Interviewer: What is the target, and where does the binder sit?

Designer: It is a carrier domain-containing protein from Streptosporangium. Our antibody Fv starts on a largely acidic helix and the loop after it. Nothing here has been made or measured; structures and outcomes alike are computed.

Interviewer: The target sequence is MTEPLAIGIAGMISTACEGRLTPEEILGSDISLSALGVTSLAVLRLIDAVEERFDVLLDLGGSAAYLDSFPLLVGHVDATLASRVVVVEIARSR

The starting Fv is VH: QVQLQQSGAEVMKPGASVKISCKGTGYDFDDGSIEWVKQRPGHGLERIGEIEQEFDYINYNEKFRGKATFTADKSSKTAYMQLSSLTSEDSAVYYCARRVSGEEVENYWGQGTSVTVSS VL: DVLMTQTPLSLPVSLGDQASISCRSSQSLVRSNGNNALEWYLQKPGQSPKLLIYKASNRASGVPDRFSGSGSGTDFTLKISRVEAEDLGVYYCFQRIRNPATFGGGTKLEIK

In silico complex, binder last:
Amino acid sequence: MTEPLAIGIAGMISTACEGRLTPEEILGSDISLSALGVTSLAVLRLIDAVEERFDVLLDLGGSAAYLDSFPLLVGHVDATLASRVVVVEIARSR
Amino acid sequence: QVQLQQSGAEVMKPGASVKISCKGTGYDFDDGSIEWVKQRPGHGLERIGEIEQEFDYINYNEKFRGKATFTADKSSKTAYMQLSSLTSEDSAVYYCARRVSGEEVENYWGQGTSVTVSS
Amino acid sequence: DVLMTQTPLSLPVSLGDQASISCRSSQSLVRSNGNNALEWYLQKPGQSPKLLIYKASNRASGVPDRFSGSGSGTDFTLKISRVEAEDLGVYYCFQRIRNPATFGGGTKLEIK
């Protein structure tokens, strides 16, 4: 995972929240996005922004718990950009 | 005004390496990505991968991992693709293309660079 | 890999005809917001490819309105309402939403 990708996604979350959270608050926090006040509507906006900007498809089947975790979301996008099998690599690397 | 100027044609021997340049003008080099595409006669277009400057990542089609290596020089606004261990299957025209994804898609192509690998 | 199948491989036309080119993907190209991540490119003889259509139906800047794209999911169509000489060349569909990014095999639009 690169620092520029994390910064970019934090910016997208901030925009999805209409600026109620800054990218710095998101980058500096280790609690869930819902605990930071990110609403379900903001999550839908975030999904759209991420898929459109990075040309990726987020896995919305099965468990979507990663959408509530900033580091897991960044890791999911990073793995998809690197053309890796996200589920297998996540399990084996941690 | 967006222009991508690629380096000239190359005639190479098997086993050699070649480095193709792609110099961009008329846009912010740090915004979006440079894609690389291979076109062999009779095989259409084949996407090799991309180097993305804004988010600092490189993506290769697995078929080309180890064959192609992407780099970029921000000061000269030039992207590079090196092809290693050349074989006759590497003979093709290679394109670079600038891409910005989002609400609208911007996409501009270089003129192509012919690489011929002969024994 | 997502297989992109174009038909026909060759499409002979007379100038002024309507032309229709099909692209089928082996997997859905629909984003979560319902947009289809399908692009069309034209490569004119002796030139590099140029983007015509993105998101299945949006014309790129400078593309005449005689070009239209449609379709969703796995089935997509490019139509040219009145073919002009400058439209001749090879048309490719393309996706990059699923790794690796892949092109269709191409459809050559040529004069009868």

How do we name residues?

Designer: Sequentially along each chain, with H: for heavy, L: for light and no prefix for the target. Initially, H:E52 and H:E54 pair with R53, while H:R99, L:R31 and L:R96 pair with D55.

Interviewer: If H:Y57R/H:I58S were made, would binding suffer?

Designer: Yes, it is predicted to. In CDR-H2, H:R57 trades tyrosine's contact with L81 for a salt bridge to D78, while position 58 stays unengaged. The pose moves, and H:F55 gains P4 but leaves G8 and R53, possibly outweighing the new bridge.

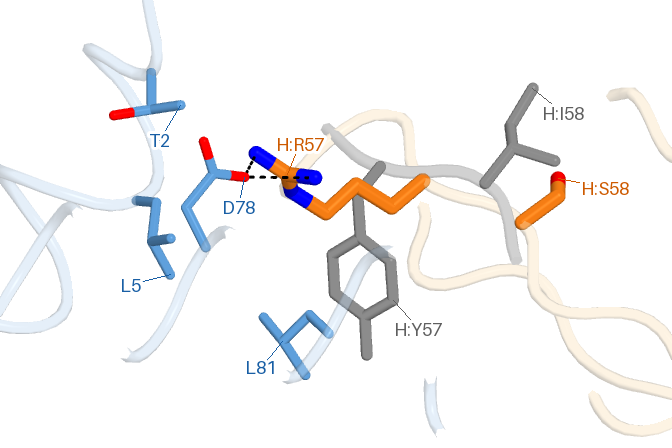
H:Y57R/H:I58S near D78 and L81, with old side chains gray, new ones orange and target residues blue. Only one of the repeated predictions is pictured each time, with dashes for its possible hydrogen bonds; only those that persist from model to model count as bonds in the text.

Interviewer: Does H:D56G/H:E103D/L:I97L/L:N99K enhance binding?

Designer: No, predicted binding falls sharply, with no reliable placement. The original residues touch P4, E52, the D55–L57 stretch and S83, respectively; any of these changes could be responsible.

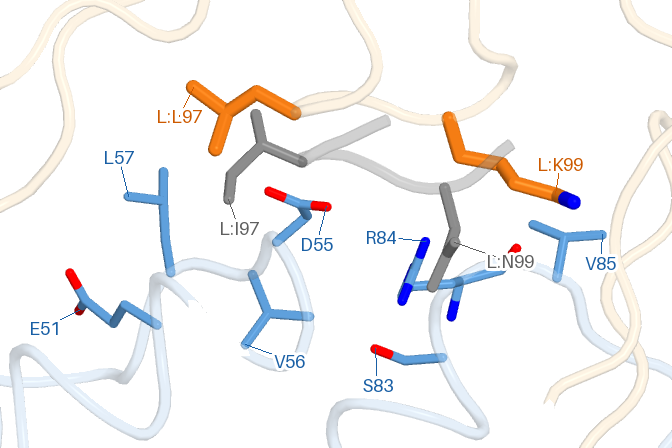
L:I97L/L:N99K with D55, V56, L57 and S83.

Interviewer: What is the expected outcome of H:E54S/H:E103G/L:N33Y/L:R98H?

Designer: Diminished binding is expected, with an uncertain pose. Serine cannot keep H:E54's salt bridge to R53, a plausible cost, but residues touching E52, D48 and L57 change too.

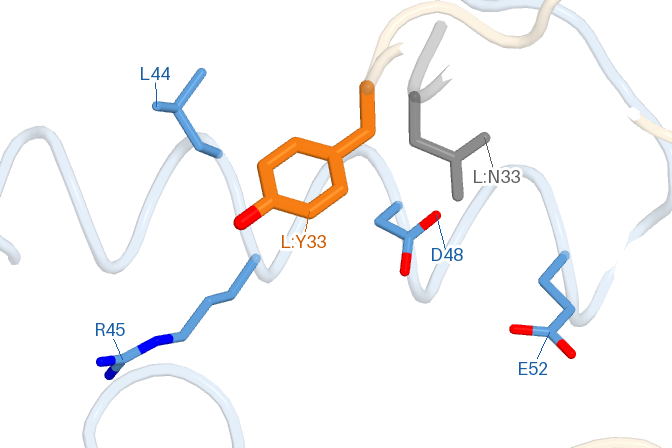
L:N33Y near D48 and E52.

Interviewer: How does binding shift, if at all, with H:Y57R/H:G102A?

Designer: Steeply downward in the prediction, and no dependable pose emerges. The tyrosine against L81 goes, and a CDR-H3 glycine grazing E52 gains a methyl group, which might restrict that loop.

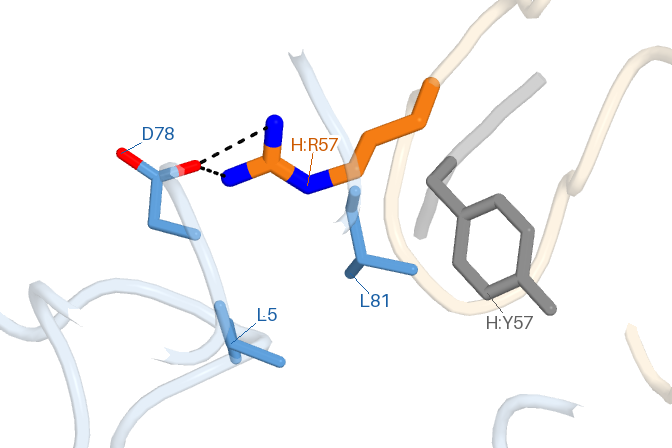
H:Y57R with L5, D78 and L81.

Interviewer: Imagine the current lead with only H:N59T/H:S101I changed. How does affinity compare?

Designer: Predicted affinity is much lower, and the placement is unresolved. H:N59 only brushes L81, while H:S101 hydrogen-bonds to D55, as isoleucine's side chain cannot. Their effects are inseparable here.

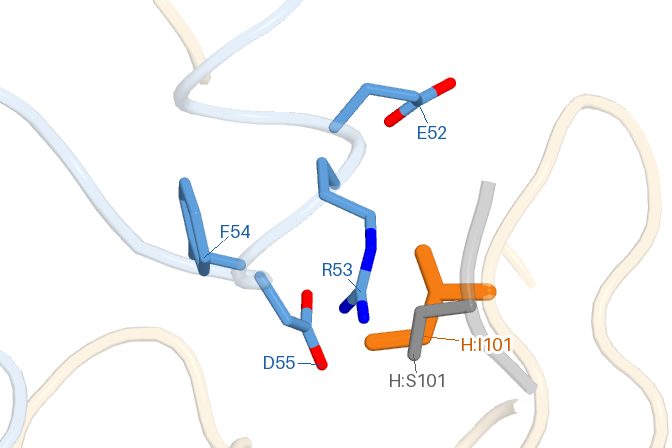
H:S101I with E52, R53 and D55.

Interviewer: Would H:F55G/H:R99M/L:N33S hurt binding?

Designer: Yes, badly, by prediction, leaving no trustworthy pose. It removes the ring lying against G8, R53 and F54, neutralizes a partner of D55, and shortens the residue meeting D48. Losing both packing and charge probably matters.

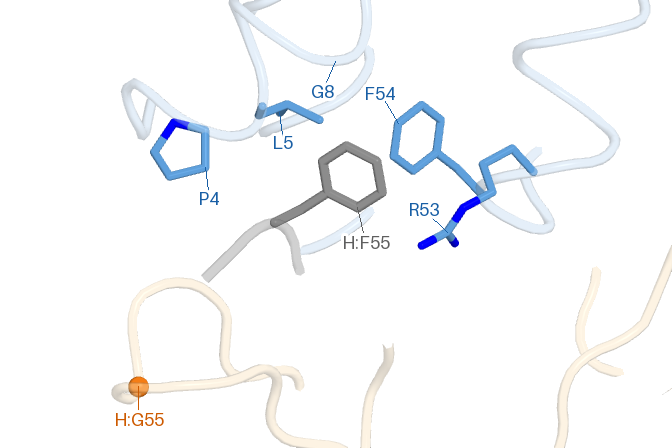
H:F55G laid onto the earlier pose, with G8, R53 and F54.

Interviewer: Does H:S33P/H:E52D/H:Y57R/H:S101I strengthen binding?

Designer: Yes, in the prediction, and this mutant becomes the current lead. The pose shifts. H:P33 meets R53, where serine had no steady contact, and the shorter H:D52 keeps its bridge to R53. H:R57 pairs with D78 while retaining L81, and H:I101 gives up the D55 hydrogen bond to lie against E52. Those last two mutations appeared in losing mutants, so their value seems to depend on their companions.

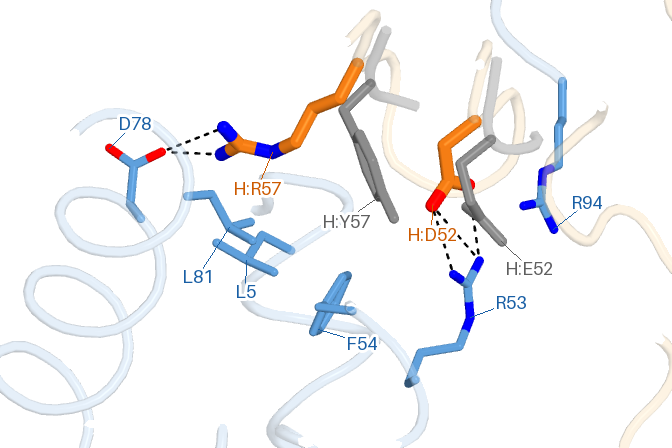
H:Y57R/H:E52D with R53, D78 and L81, the old binder laid onto the new pose.

Interviewer: What should we expect from L:R98Q/L:A101N?

Designer: Improved binding is predicted, and both are carried forward. In CDR-L3, arginine skims D55 and L57, whereas glutamine skims D55 and R84; L:N101 newly brushes D55. Such faint contacts explain little, though removing positive charge near R84 may help.

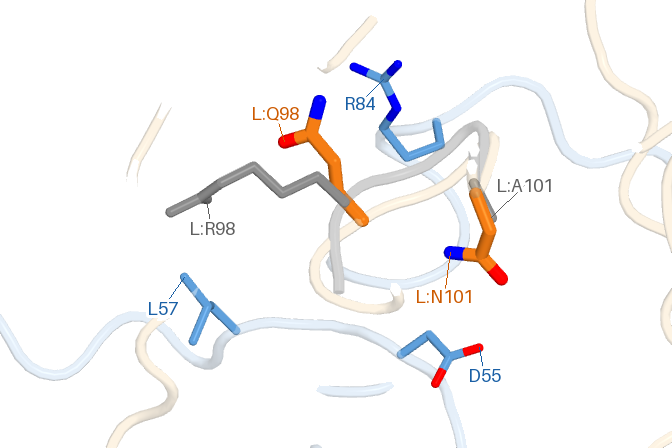
L:R98Q/L:A101N with D55, L57 and R84.

Interviewer: Which way does H:N107S/L:S32N/L:N99L move binding?

Designer: Upward, as modelled, making it the current lead. In CDR-L1, L:N32 keeps serine's hydrogen bonds to E51, adds one to the L58 backbone and nestles against E51 and L60. L:L99 retains the backbone bond to R84 and now rests on D55 and V85, whose greasy side chain suits leucine. Position H:107 stays out of contact. CDR-H2 also gains contacts along the target's tail: H:N59 with V85, H:I51 with I90, and H:D56 with R92. No single mutation can claim the gain.

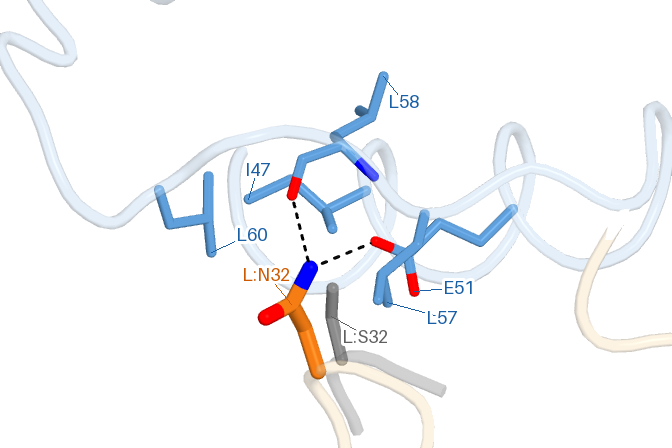
L:S32N with E51, L58 and L60.

Interviewer: Picture that lead with H:I58S/H:N59T/L:N32S. How does affinity compare?

Designer: Predicted affinity is roughly unchanged, so the lead stays. H:S58 forms a backbone hydrogen bond with V88, which isoleucine only grazed, and H:T59 keeps V85. L:S32 holds E51 but loses L58 and L60. Either the changes offset each other or those extra contacts matter little.

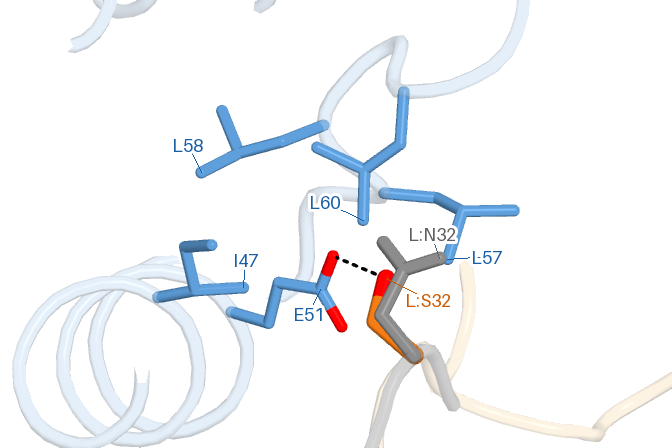
L:N32S with E51, L58 and L60.

Interviewer: Would binding suffer with H:F55Y/H:R57S/L:I97V/L:L99Y?

Designer: Yes, it is expected to. H:Y55 keeps the ring's contacts and adds P4, and L:V97 stays peripheral. But H:S57 loses arginine's hold on T2, L5 and D78, while L:Y99 leaves D55 and V85 and merely leans on R84. The pose moves, and the I90 and R92 contacts disappear.

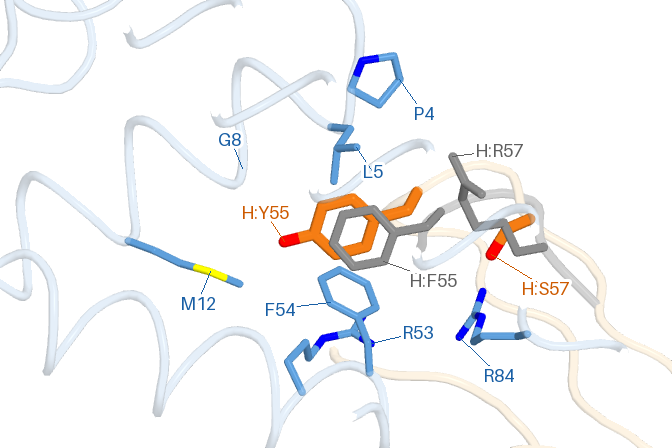
H:F55Y/H:R57S with L5, G8, F54 and R84.

Interviewer: Is H:R57I/L:Q98R an enhancement?

Designer: No, it reduces predicted binding. Isoleucine only skims hydrophobic neighbors such as L5 and L81, and cannot bond with T2 or D78. L:R98 puts positive charge beside R84, and contacts with V85 and I90 are lost. Both the missing bridge and the repulsion could contribute.

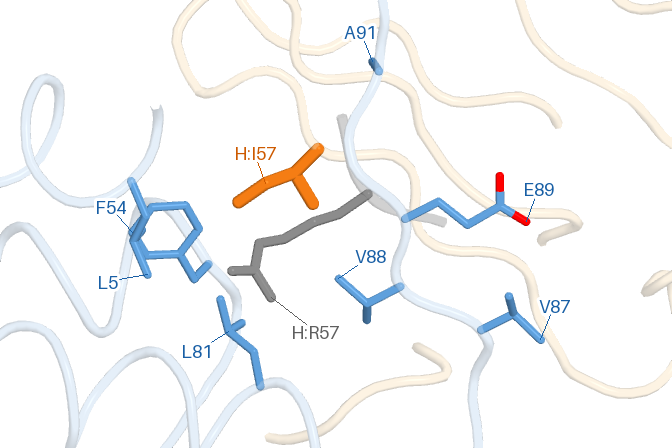
H:R57I with L5, F54, L81 and V88.

Interviewer: What is the likely outcome of H:P33Y/H:I51P/L:N32G/L:N33P?

Designer: Binding is predicted to be much weaker, with no settled pose. Tyrosine adds bulk near R53, the isoleucine against I90 goes, and CDR-L1 loses the amides bonding to E51 and D48. The new prolines may also distort their loops.

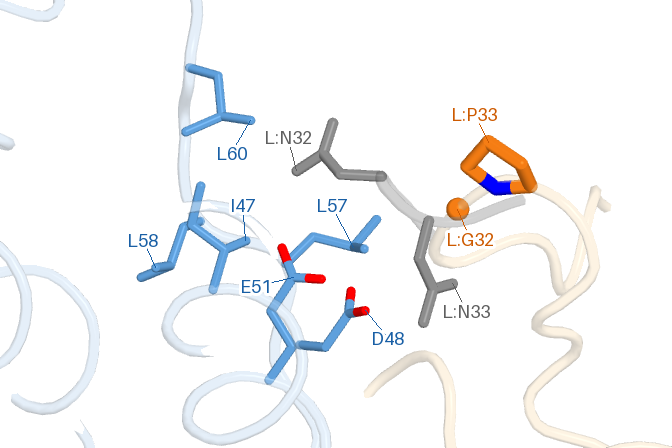
L:N32G/L:N33P with D48, E51, L58 and L60.

Interviewer: Can you tell me how binding shifts with H:D52L/H:I58R/L:R31N/L:R96F?

Designer: Far downward, as computed, and the placement is unclear. H:L52 and L:F96 cannot form the salt bridges to R53 and D55, a likely cost. The arginine against E52 also goes, and a charge replaces the isoleucine near V86 and V88.

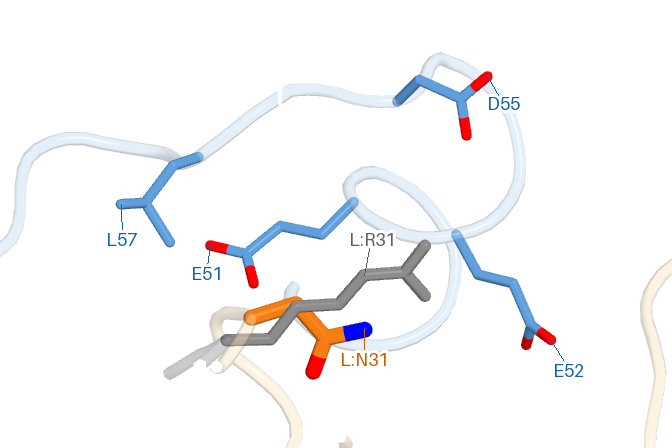
L:R31N laid onto the earlier pose, with E51, E52 and D55.

Interviewer: Imagine the current lead differing only by L:R31S/L:P100R. How does it compare?

Designer: Its predicted affinity is lower. L:S31 leaves E52 and only brushes E51 and L57, while L:R100 loses proline's faint touch on R84. H:R99 also loses its bond to the E52 backbone, and H:I51 leaves I90. Serine may be too short here, or the proline may help shape CDR-L3.

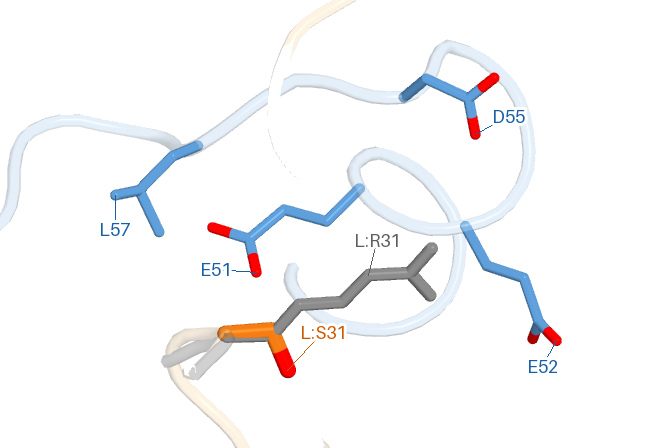
L:R31S with E51, E52 and L57.

Interviewer: Which design comes out best overall?

Designer: The one carrying H:S33P/H:E52D/H:Y57R/H:S101I/H:N107S and L:S32N/L:R98Q/L:N99L/L:A101N. It is predicted to bind far better than the start, with a confidently modelled interface, although like charges remain close: H:E50 by D55, and H:K74 by R92.

Its sequence is VH: QVQLQQSGAEVMKPGASVKISCKGTGYDFDDGPIEWVKQRPGHGLERIGEIDQEFDRINYNEKFRGKATFTADKSSKTAYMQLSSLTSEDSAVYYCARRVIGEEVESYWGQGTSVTVSS VL: DVLMTQTPLSLPVSLGDQASISCRSSQSLVRNNGNNALEWYLQKPGQSPKLLIYKASNRASGVPDRFSGSGSGTDFTLKISRVEAEDLGVYYCFQRIQLPNTFGGGTKLEIK

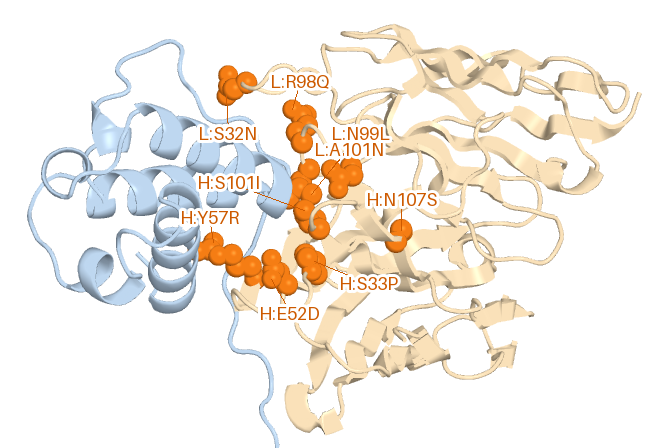
The final complex, target pale blue and binder pale orange, with side chains that differ from the start as orange spheres.

Interviewer: So what does this target want from a binder?

Designer: The predictions favor matched charges: acids at H:52 and H:54 for R53 and at H:56 for R92, arginines at H:99 and L:96 for D55, and lysine at L:55 for E52. Arginine at H:57 serves D78, given suitable neighbors.

Around those, they favor an aromatic ring at H:55 against L5, G8 and F54, hydrophobic side chains at H:51 and L:99 for I90 and V85, and long or bulky ones at L:31 and H:101 against E52. Small hydrogen-bonding residues suit L:32 and L:33, facing E51 and D48.

They disfavor stripping out salt bridges, placing positive charge beside R84, and putting glycine and proline into the contacting tip of CDR-L1. Since every mutant combines mutations, these preferences are inferences, and a substitution that fares poorly in one combination may belong in another.